# A helical minibinder for Dialister thioredoxin

A tryptophan sits in a loop just ahead of the active-site cysteines of thioredoxin from Dialister, our target. Around its broad ring lies a binding site made of loops and short stretches of helix. Facing it is a 63-residue minibinder.

Target sequence: MMMSKEIHSAADFEKEITNHKGYALVDFWATWCPPCRMMAPVLESAEQQLGDKINFVKVDVDEQQQLAAEFDIMSIPTLVVFKDGKPVKRMSGYRPLDTFVEELKSAVES

Starting binder: GKLSEEDRKELERELRYLSMGISAFIGYYEQLDGNVPEEEIEEAIRNMRKQLRKIEKILEKAR

The two are predicted to dock like this:
Amino acid sequence: MMMSKEIHSAADFEKEITNHKGYALVDFWATWCPPCRMMAPVLESAEQQLGDKINFVKVDVDEQQQLAAEFDIMSIPTLVVFKDGKPVKRMSGYRPLDTFVEELKSAVES
Amino acid sequence: GKLSEEDRKELERELRYLSMGISAFIGYYEQLDGNVPEEEIEEAIRNMRKQLRKIEKILEKAR
Repeated sequence: MMMSKEIHSAADFEKEITNHKGYALVDFWATWCPPCRMMAPVLESAEQQLGDKINFVKVDVDEQQQLAAEFDIMSIPTLVVFKDGKPVKRMSGYRPLDTFVEELKSAVES
Repeated sequence: GKLSEEDRKELERELRYLSMGISAFIGYYEQLDGNVPEEEIEEAIRNMRKQLRKIEKILEKAR
């Protein structure tokens, strides 16, 4: 079961991402997006490994159309790593768990 | 033709959705080496047609 927080408003995003001290990972996704659904168990497993270091958050682009526009989301899934509220790495498309965990560790270590 | 501010924002939103839908399908198709279930191909096509119709309706408002 995925433990990621779901963003339901701009205020939620400010609390969980913009005002968050440290690292966060935002998954921009949609229910109709098959590779997004394939990515869901990958995100759950990555959170089990790195959830102490990274705040994992999901944004449904159907519910949060203005956030998708603000971050210029033109493909899904798009995964964005934030540090202290600023985007520092952007990844597009499905990737398997080992690849994703290495990408997240690299973003956190730099 | 001329688009109102609201129609321009709506058009940008629908174009973004079309882009996301196409990218999601292409990525899925490539991840599965083309082994996408036929039902999912049909769903993707239906969604693309739906988005195209929305875009056409917006553009017709500008005429």

The structures and binding effects described here all come from computation, and none has been measured.

The binder's first helix lies across the site, from R13 and R16 near the target's Q65 and D72 to Q31 against the target's Y94. Each design below changes the best design so far, and mutated positions always belong to the binder.

## The acidic edge and the middle of the helix

The first design changes R to H at position 16, and computed binding goes down sharply. The arginine forms a salt bridge with the target's D72, hydrogen bonds to the backbone of I73 and rests against A68, A69 and M74. Histidine is shorter and mostly uncharged, so it probably cannot do the same job, and no reliable bound arrangement emerges. The starting design stays.

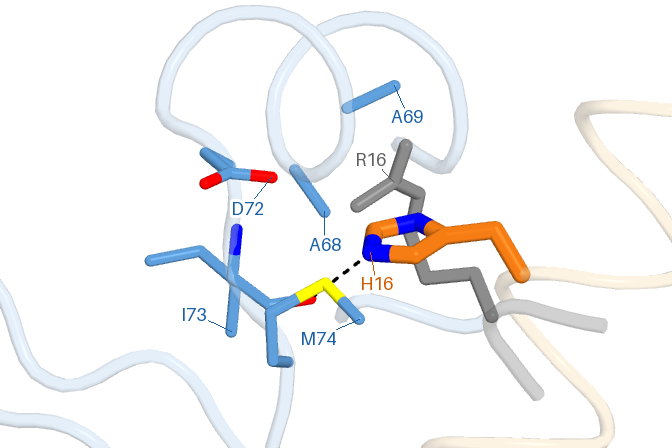
R to H at position 16 near target D72 and I73, with the old side chain gray, the new one orange and target residues blue. Throughout, dashed lines are the polar contacts of just the one model drawn; the description keeps to bonds found in a majority of the models.

Next come A to S at position 24 and N to R at position 47, a pair that is favored by the calculation. Where alanine touches the target's C33, serine meets S75 and hydrogen bonds to the backbone of I76. On the second helix, arginine lies against the target's W32, which asparagine only grazes. This comparison cannot divide the credit, and both mutations carry forward.

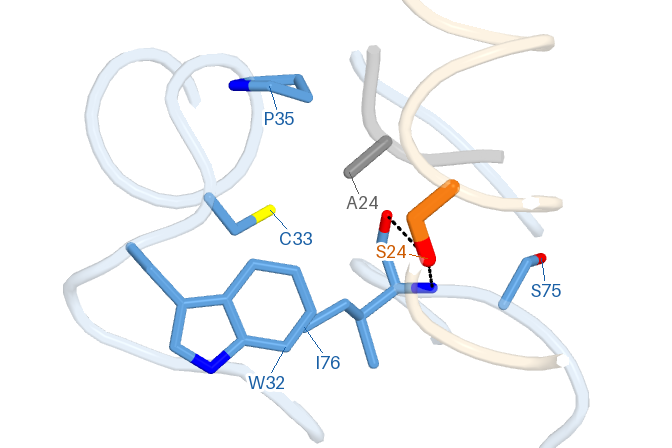
A to S at position 24, with target C33, S75 and I76.

Changing S to D at position 24 is predicted to be very damaging. The binder can no longer be placed with confidence. Serine sits against the backbone of the target's I76, and a carboxylate there would plausibly lose its surrounding water with no positive charge to compensate.

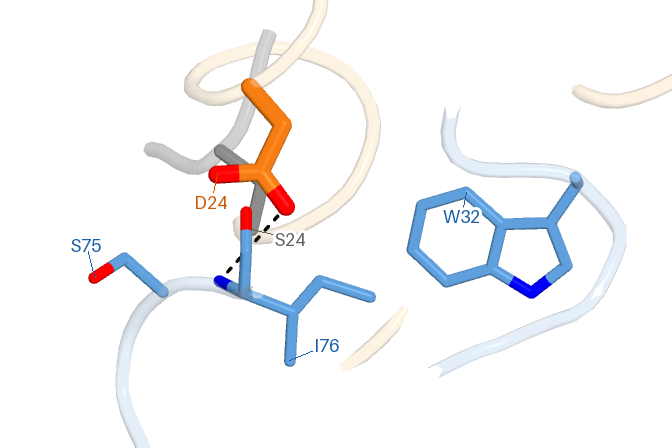
S to D at position 24, beside target W32, S75 and I76.

One residue earlier, S to V at position 23 leaves computed binding about the same. Serine only brushes the target's M74 and S75 in this model, while valine settles against S75. The closer contact brings no clear benefit, so serine stays.

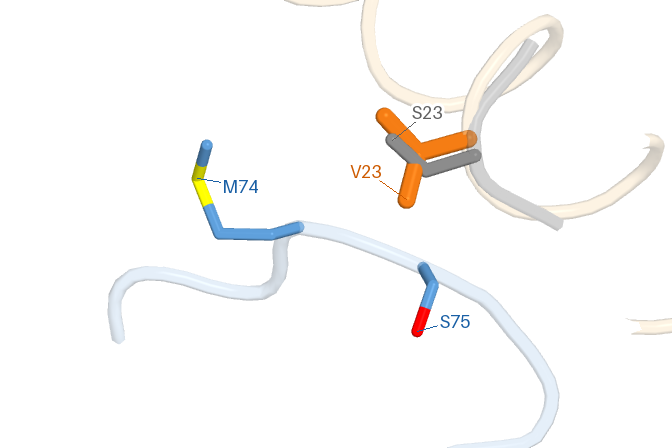
S to V at position 23, with target M74 and S75.

The calculation strongly disfavors M to N at position 20. Methionine reaches into a largely nonpolar patch formed by the target's V61, I73, M74 and S75. Asparagine is probably too short and polar to fill it, and the model finds no convincing complex.

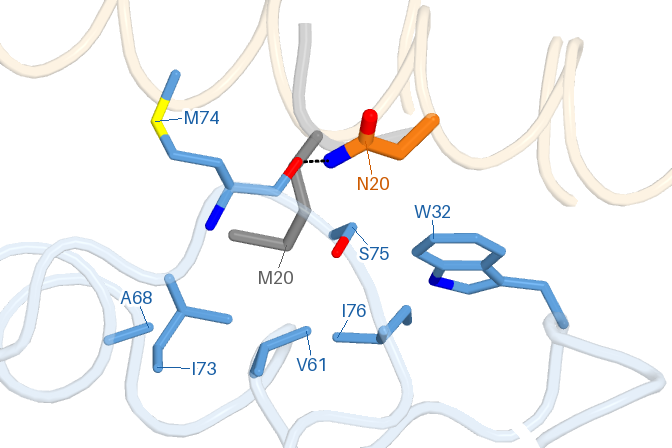
M to N at position 20, among target V61, I73, M74 and S75.

With R to V at position 16, computed binding goes down. In the best design so far, this arginine's main contact is its salt bridge to the target's D72. Valine has neither the charge nor the reach, and makes no lasting contact with the target.

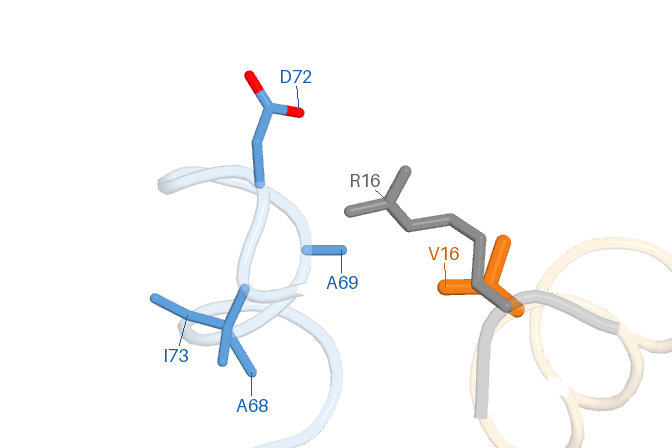
R to V at position 16, near target A69, D72 and I73.

The mutation S to E at position 24 is heavily disfavored by the calculation. Serine's close fit against the target's S75 and I76 gives way to an uncertain placement of the whole binder. Glutamate reaches farther than aspartate, but apparently still cannot find a comfortable home for its charge.

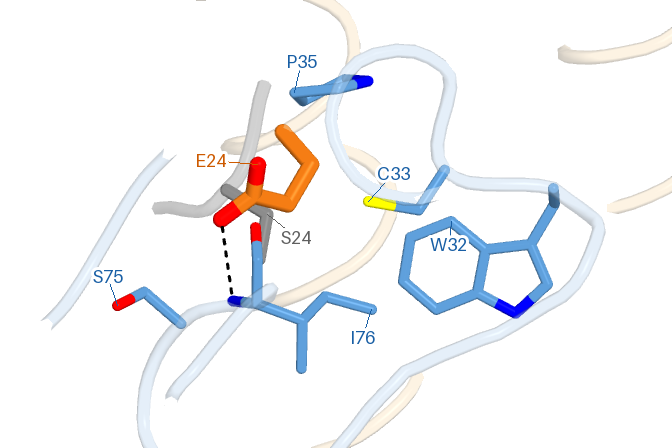
S to E at position 24, with target C33, P35, S75 and I76.

## Around the tryptophan and the prolines

Swapping Y to W at position 28 is predicted to be tolerated, with no real change. Either ring lies on the target's P34 and P35, a common pairing of aromatic side chains with proline. A salt bridge also appears between the binder's E40 and the target's R37, but there is no net gain and tyrosine is kept.

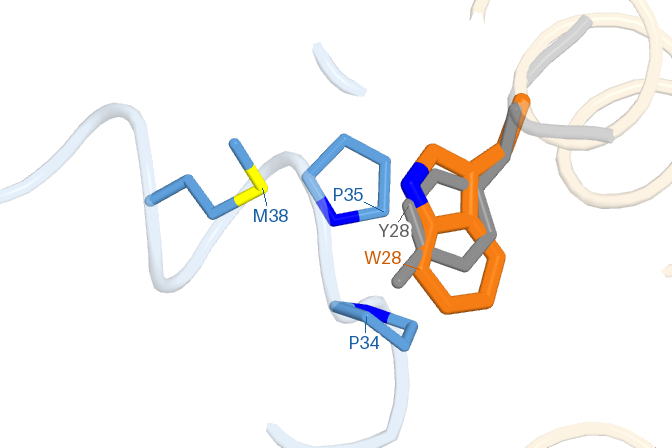
Y to W at position 28, beside target P34, P35 and M38.

Computed binding also holds steady for G to S at position 21. Both residues make only glancing contact with the target's W32, which suggests room for a small side chain but little for it to do. Glycine remains.

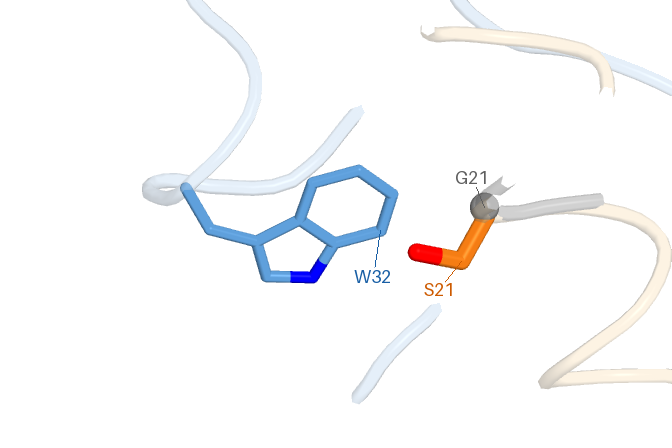
G to S at position 21, next to target W32.

## Along the loop from D72 to I76

Combining M to S at position 20 with Q to N at position 31 is predicted to be severely damaging. Beforehand, methionine covers the patch around the target's V61 and I73, and glutamine hydrogen bonds to the backbone of the target's Y94. With both shortened, the binder has no dependable position. The earlier asparagine at position 20 makes the lost methionine a likely cause, though the effects are not separated here.

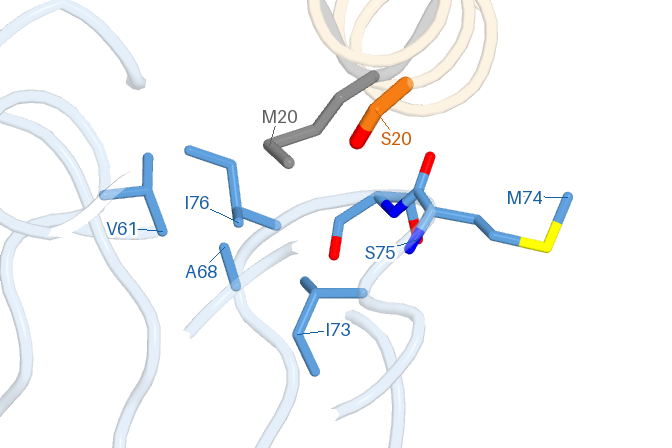
M to S at position 20, laid onto the earlier design's pose, with target V61, I73 and M74.

Another design pairs S to N at position 24 with R to E at position 47, and computed binding drops steeply. No trustworthy complex results. Asparagine may crowd the target's S75 and I76, where serine fits, while glutamate cannot offer the target's W32 the positive charge that aromatic faces attract. Either could be responsible.

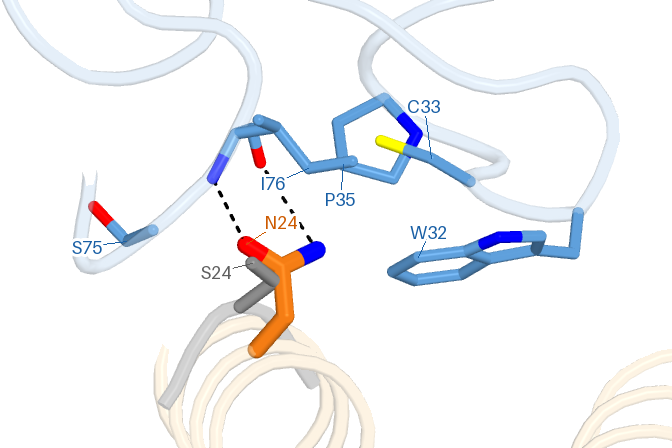
S to N at position 24, with target W32, S75 and I76.

On its own, S to A at position 24 is predicted to be advantageous, giving a new best design so far. Alanine gives up the hydrogen bond to the target's I76 and touches P35 instead. The binder's R16 and Y17 regain hydrogen bonds to the target backbone at I73 and V61, although Y17 loses those to the target's W32 and D62.

A methyl group seems to suit this tight spot better than a polar one. The design also differs from the start only by R47, so that arginine is a predicted gain in its own right.

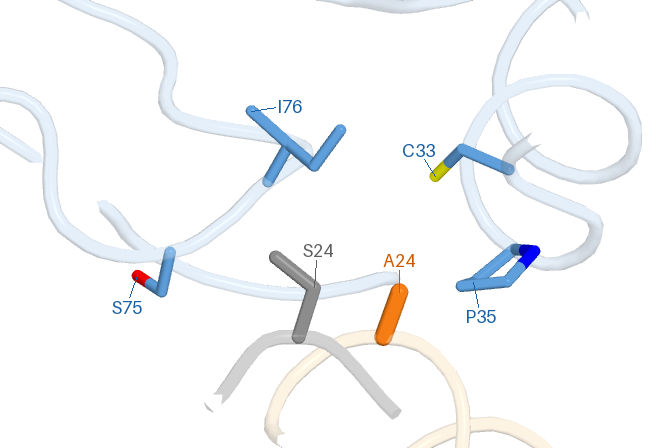
S to A at position 24, among target C33, P35, S75 and I76.

The calculation disfavors R to L at position 16. Leucine keeps contact with the target's M74 but loses the salt bridge to D72 and the hydrogen bond to I73. The binder's S19 also lets go of the target's M74. Nonpolar bulk appears to replace only part of what arginine provides.

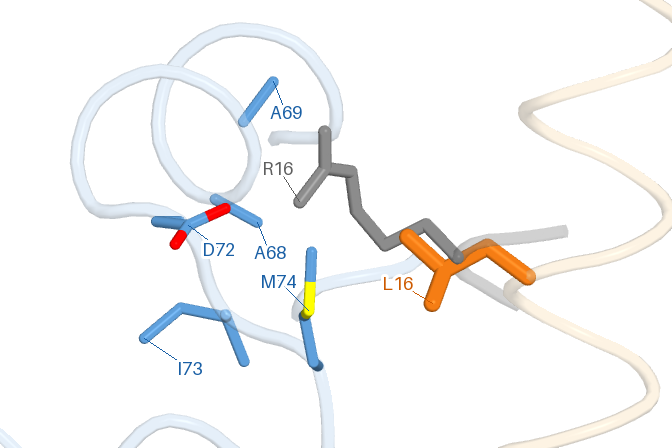
R to L at position 16, with target D72, I73 and M74.

For M to Y at position 20, computed binding goes down a long way. Tyrosine touches the same target residues as methionine, adds W32 and hydrogen bonds to the backbone of I73. However, the main-chain hydrogen bond to the target's M74 disappears, as does the salt bridge from the binder's R16 to the target's D72. The rigid ring may fit only by shifting its neighbors.

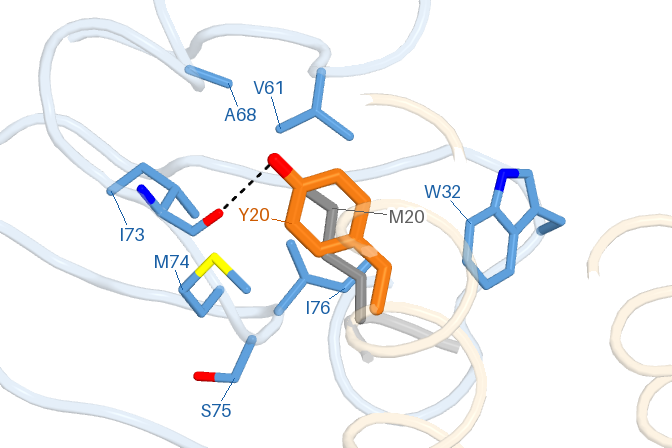
M to Y at position 20, among target W32, V61, I73 and M74.

## The ends of the contact surface

Changing R to P at position 13 is predicted to be damaging. Arginine only skims the target's Q65 here, and proline makes no steady contact, so little is lost directly. Proline lacks the backbone NH that a helix relies on, and a distorted helix could explain why the binder's Y17 switches partners and its M20 stops packing against the target's M74.

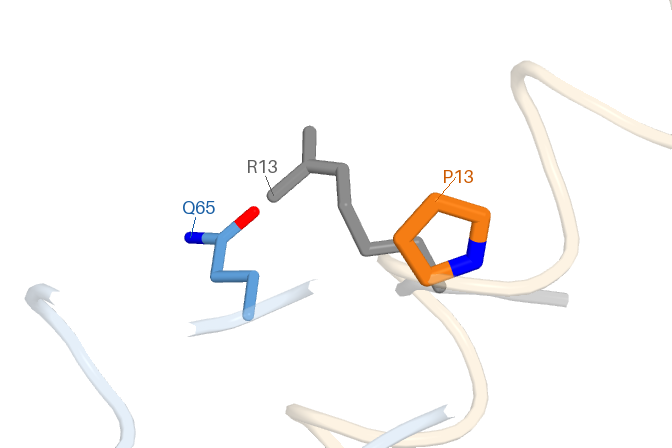
R to P at position 13, near target Q65.

At the other end, Q to I at position 31 makes computed binding go up, and the mutation is kept. Glutamine rests on the target's Y94, whereas isoleucine contacts both Y94 and M38. A branched hydrocarbon probably matches this nonpolar surface better. Along the helix, the binder's S23 gains a hydrogen bond to the target's I76 backbone, and its A24 meets the target's C33.

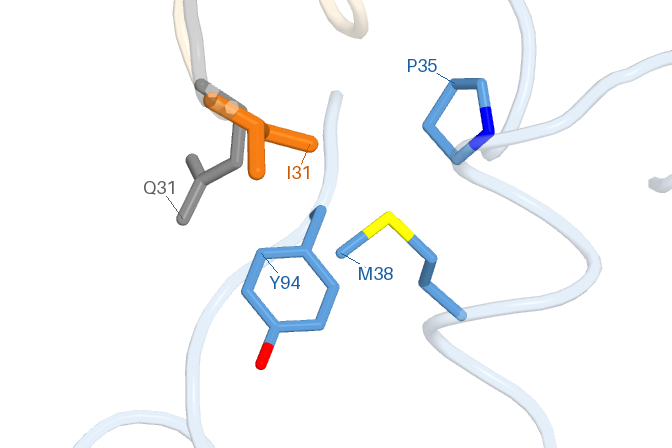
Q to I at position 31, with target P35, M38 and Y94.

## The acidic edge and the neighboring patch

The mutation R to S at position 16 is disfavored by the calculation. Arginine spans the target's A68, A69, I73 and M74 while pairing with D72. Serine scarcely reaches I73 and M74, consistent with a need for both length and positive charge.

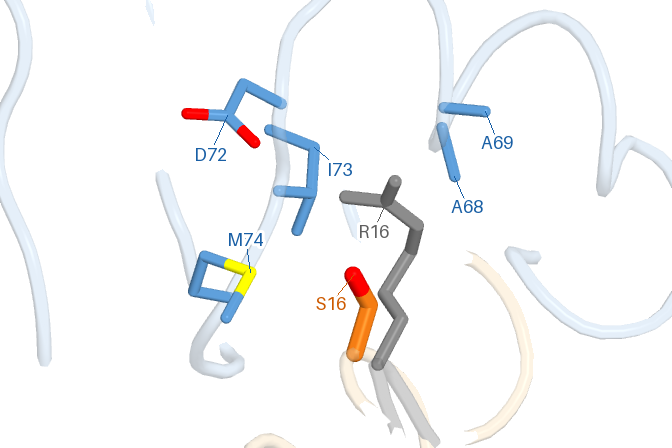
R to S at position 16, near target D72, I73 and M74.

Together, R to E at position 16 and A to L at position 24 send computed binding far down, leaving the binder's placement unresolved. Glutamate would put a negative charge near the target's D72, and leucine may be too large for alanine's space against the target's C33 and P35. Their separate costs are unknown.

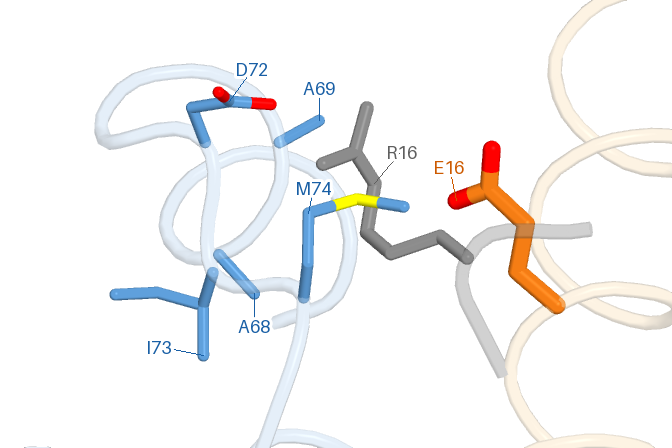
R to E at position 16, with target A68, A69 and D72.

Replacing M with E at position 20 is predicted to be highly damaging. Methionine nestles among the target's V61, I73, M74, S75 and I76, while the glutamate design yields no credible complex. The side chains are similar in length, so the likely problem is burying a charge in a nonpolar patch.

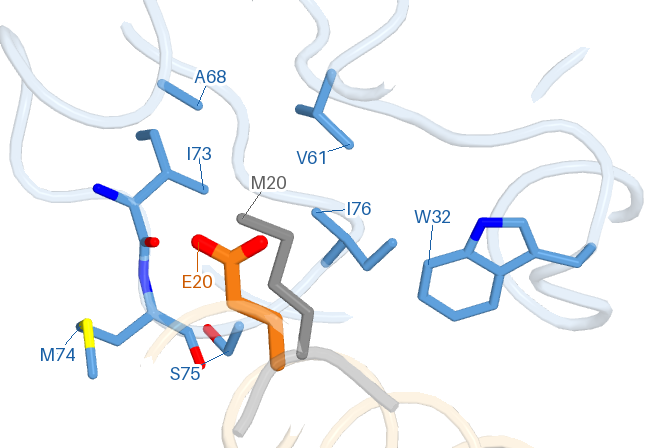
M to E at position 20, laid onto the earlier design's pose, with target V61, I73 and I76.

## What this thioredoxin wants from a binder

The best design overall carries Q to I at position 31 and N to R at position 47. Its interface is modelled with confidence, and its predicted binding is far better than that of the start.

Final binder: GKLSEEDRKELERELRYLSMGISAFIGYYEILDGNVPEEEIEEAIRRMRKQLRKIEKILEKAR

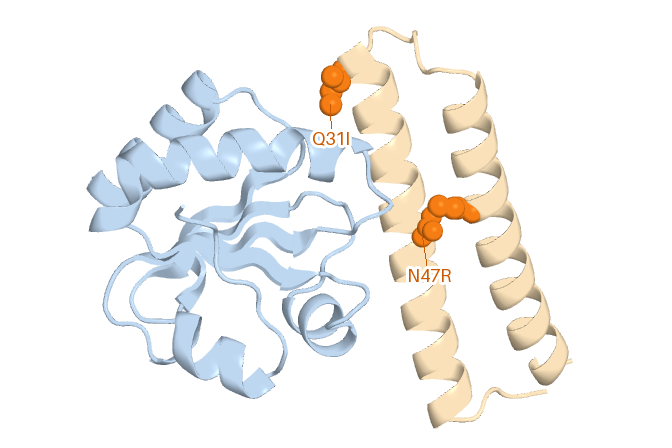
The whole final complex, with the target pale blue, the binder pale orange and side chains that differ from the start as orange spheres.

The predictions favor a helix anchored by a flexible, nonpolar methionine at position 20 and an arginine at position 16 that reaches the target's D72 and the backbone of I73. Position 24 does best small and uncharged, with alanine ahead of serine. At the margins, the calculation prefers isoleucine at position 31 against the target's M38 and Y94, and arginine at position 47 against its W32.

The binder's Y17, S19 and S23 add hydrogen bonds to the target's backbone. There appears to be some freedom for valine at position 23, serine at position 21 and either tyrosine or tryptophan at position 28.

The predictions argue against short polar, charged or bulky aromatic residues at position 20, acidic and probably larger residues at position 24, any of the tested replacements for arginine at position 16, and proline within the helix at position 13.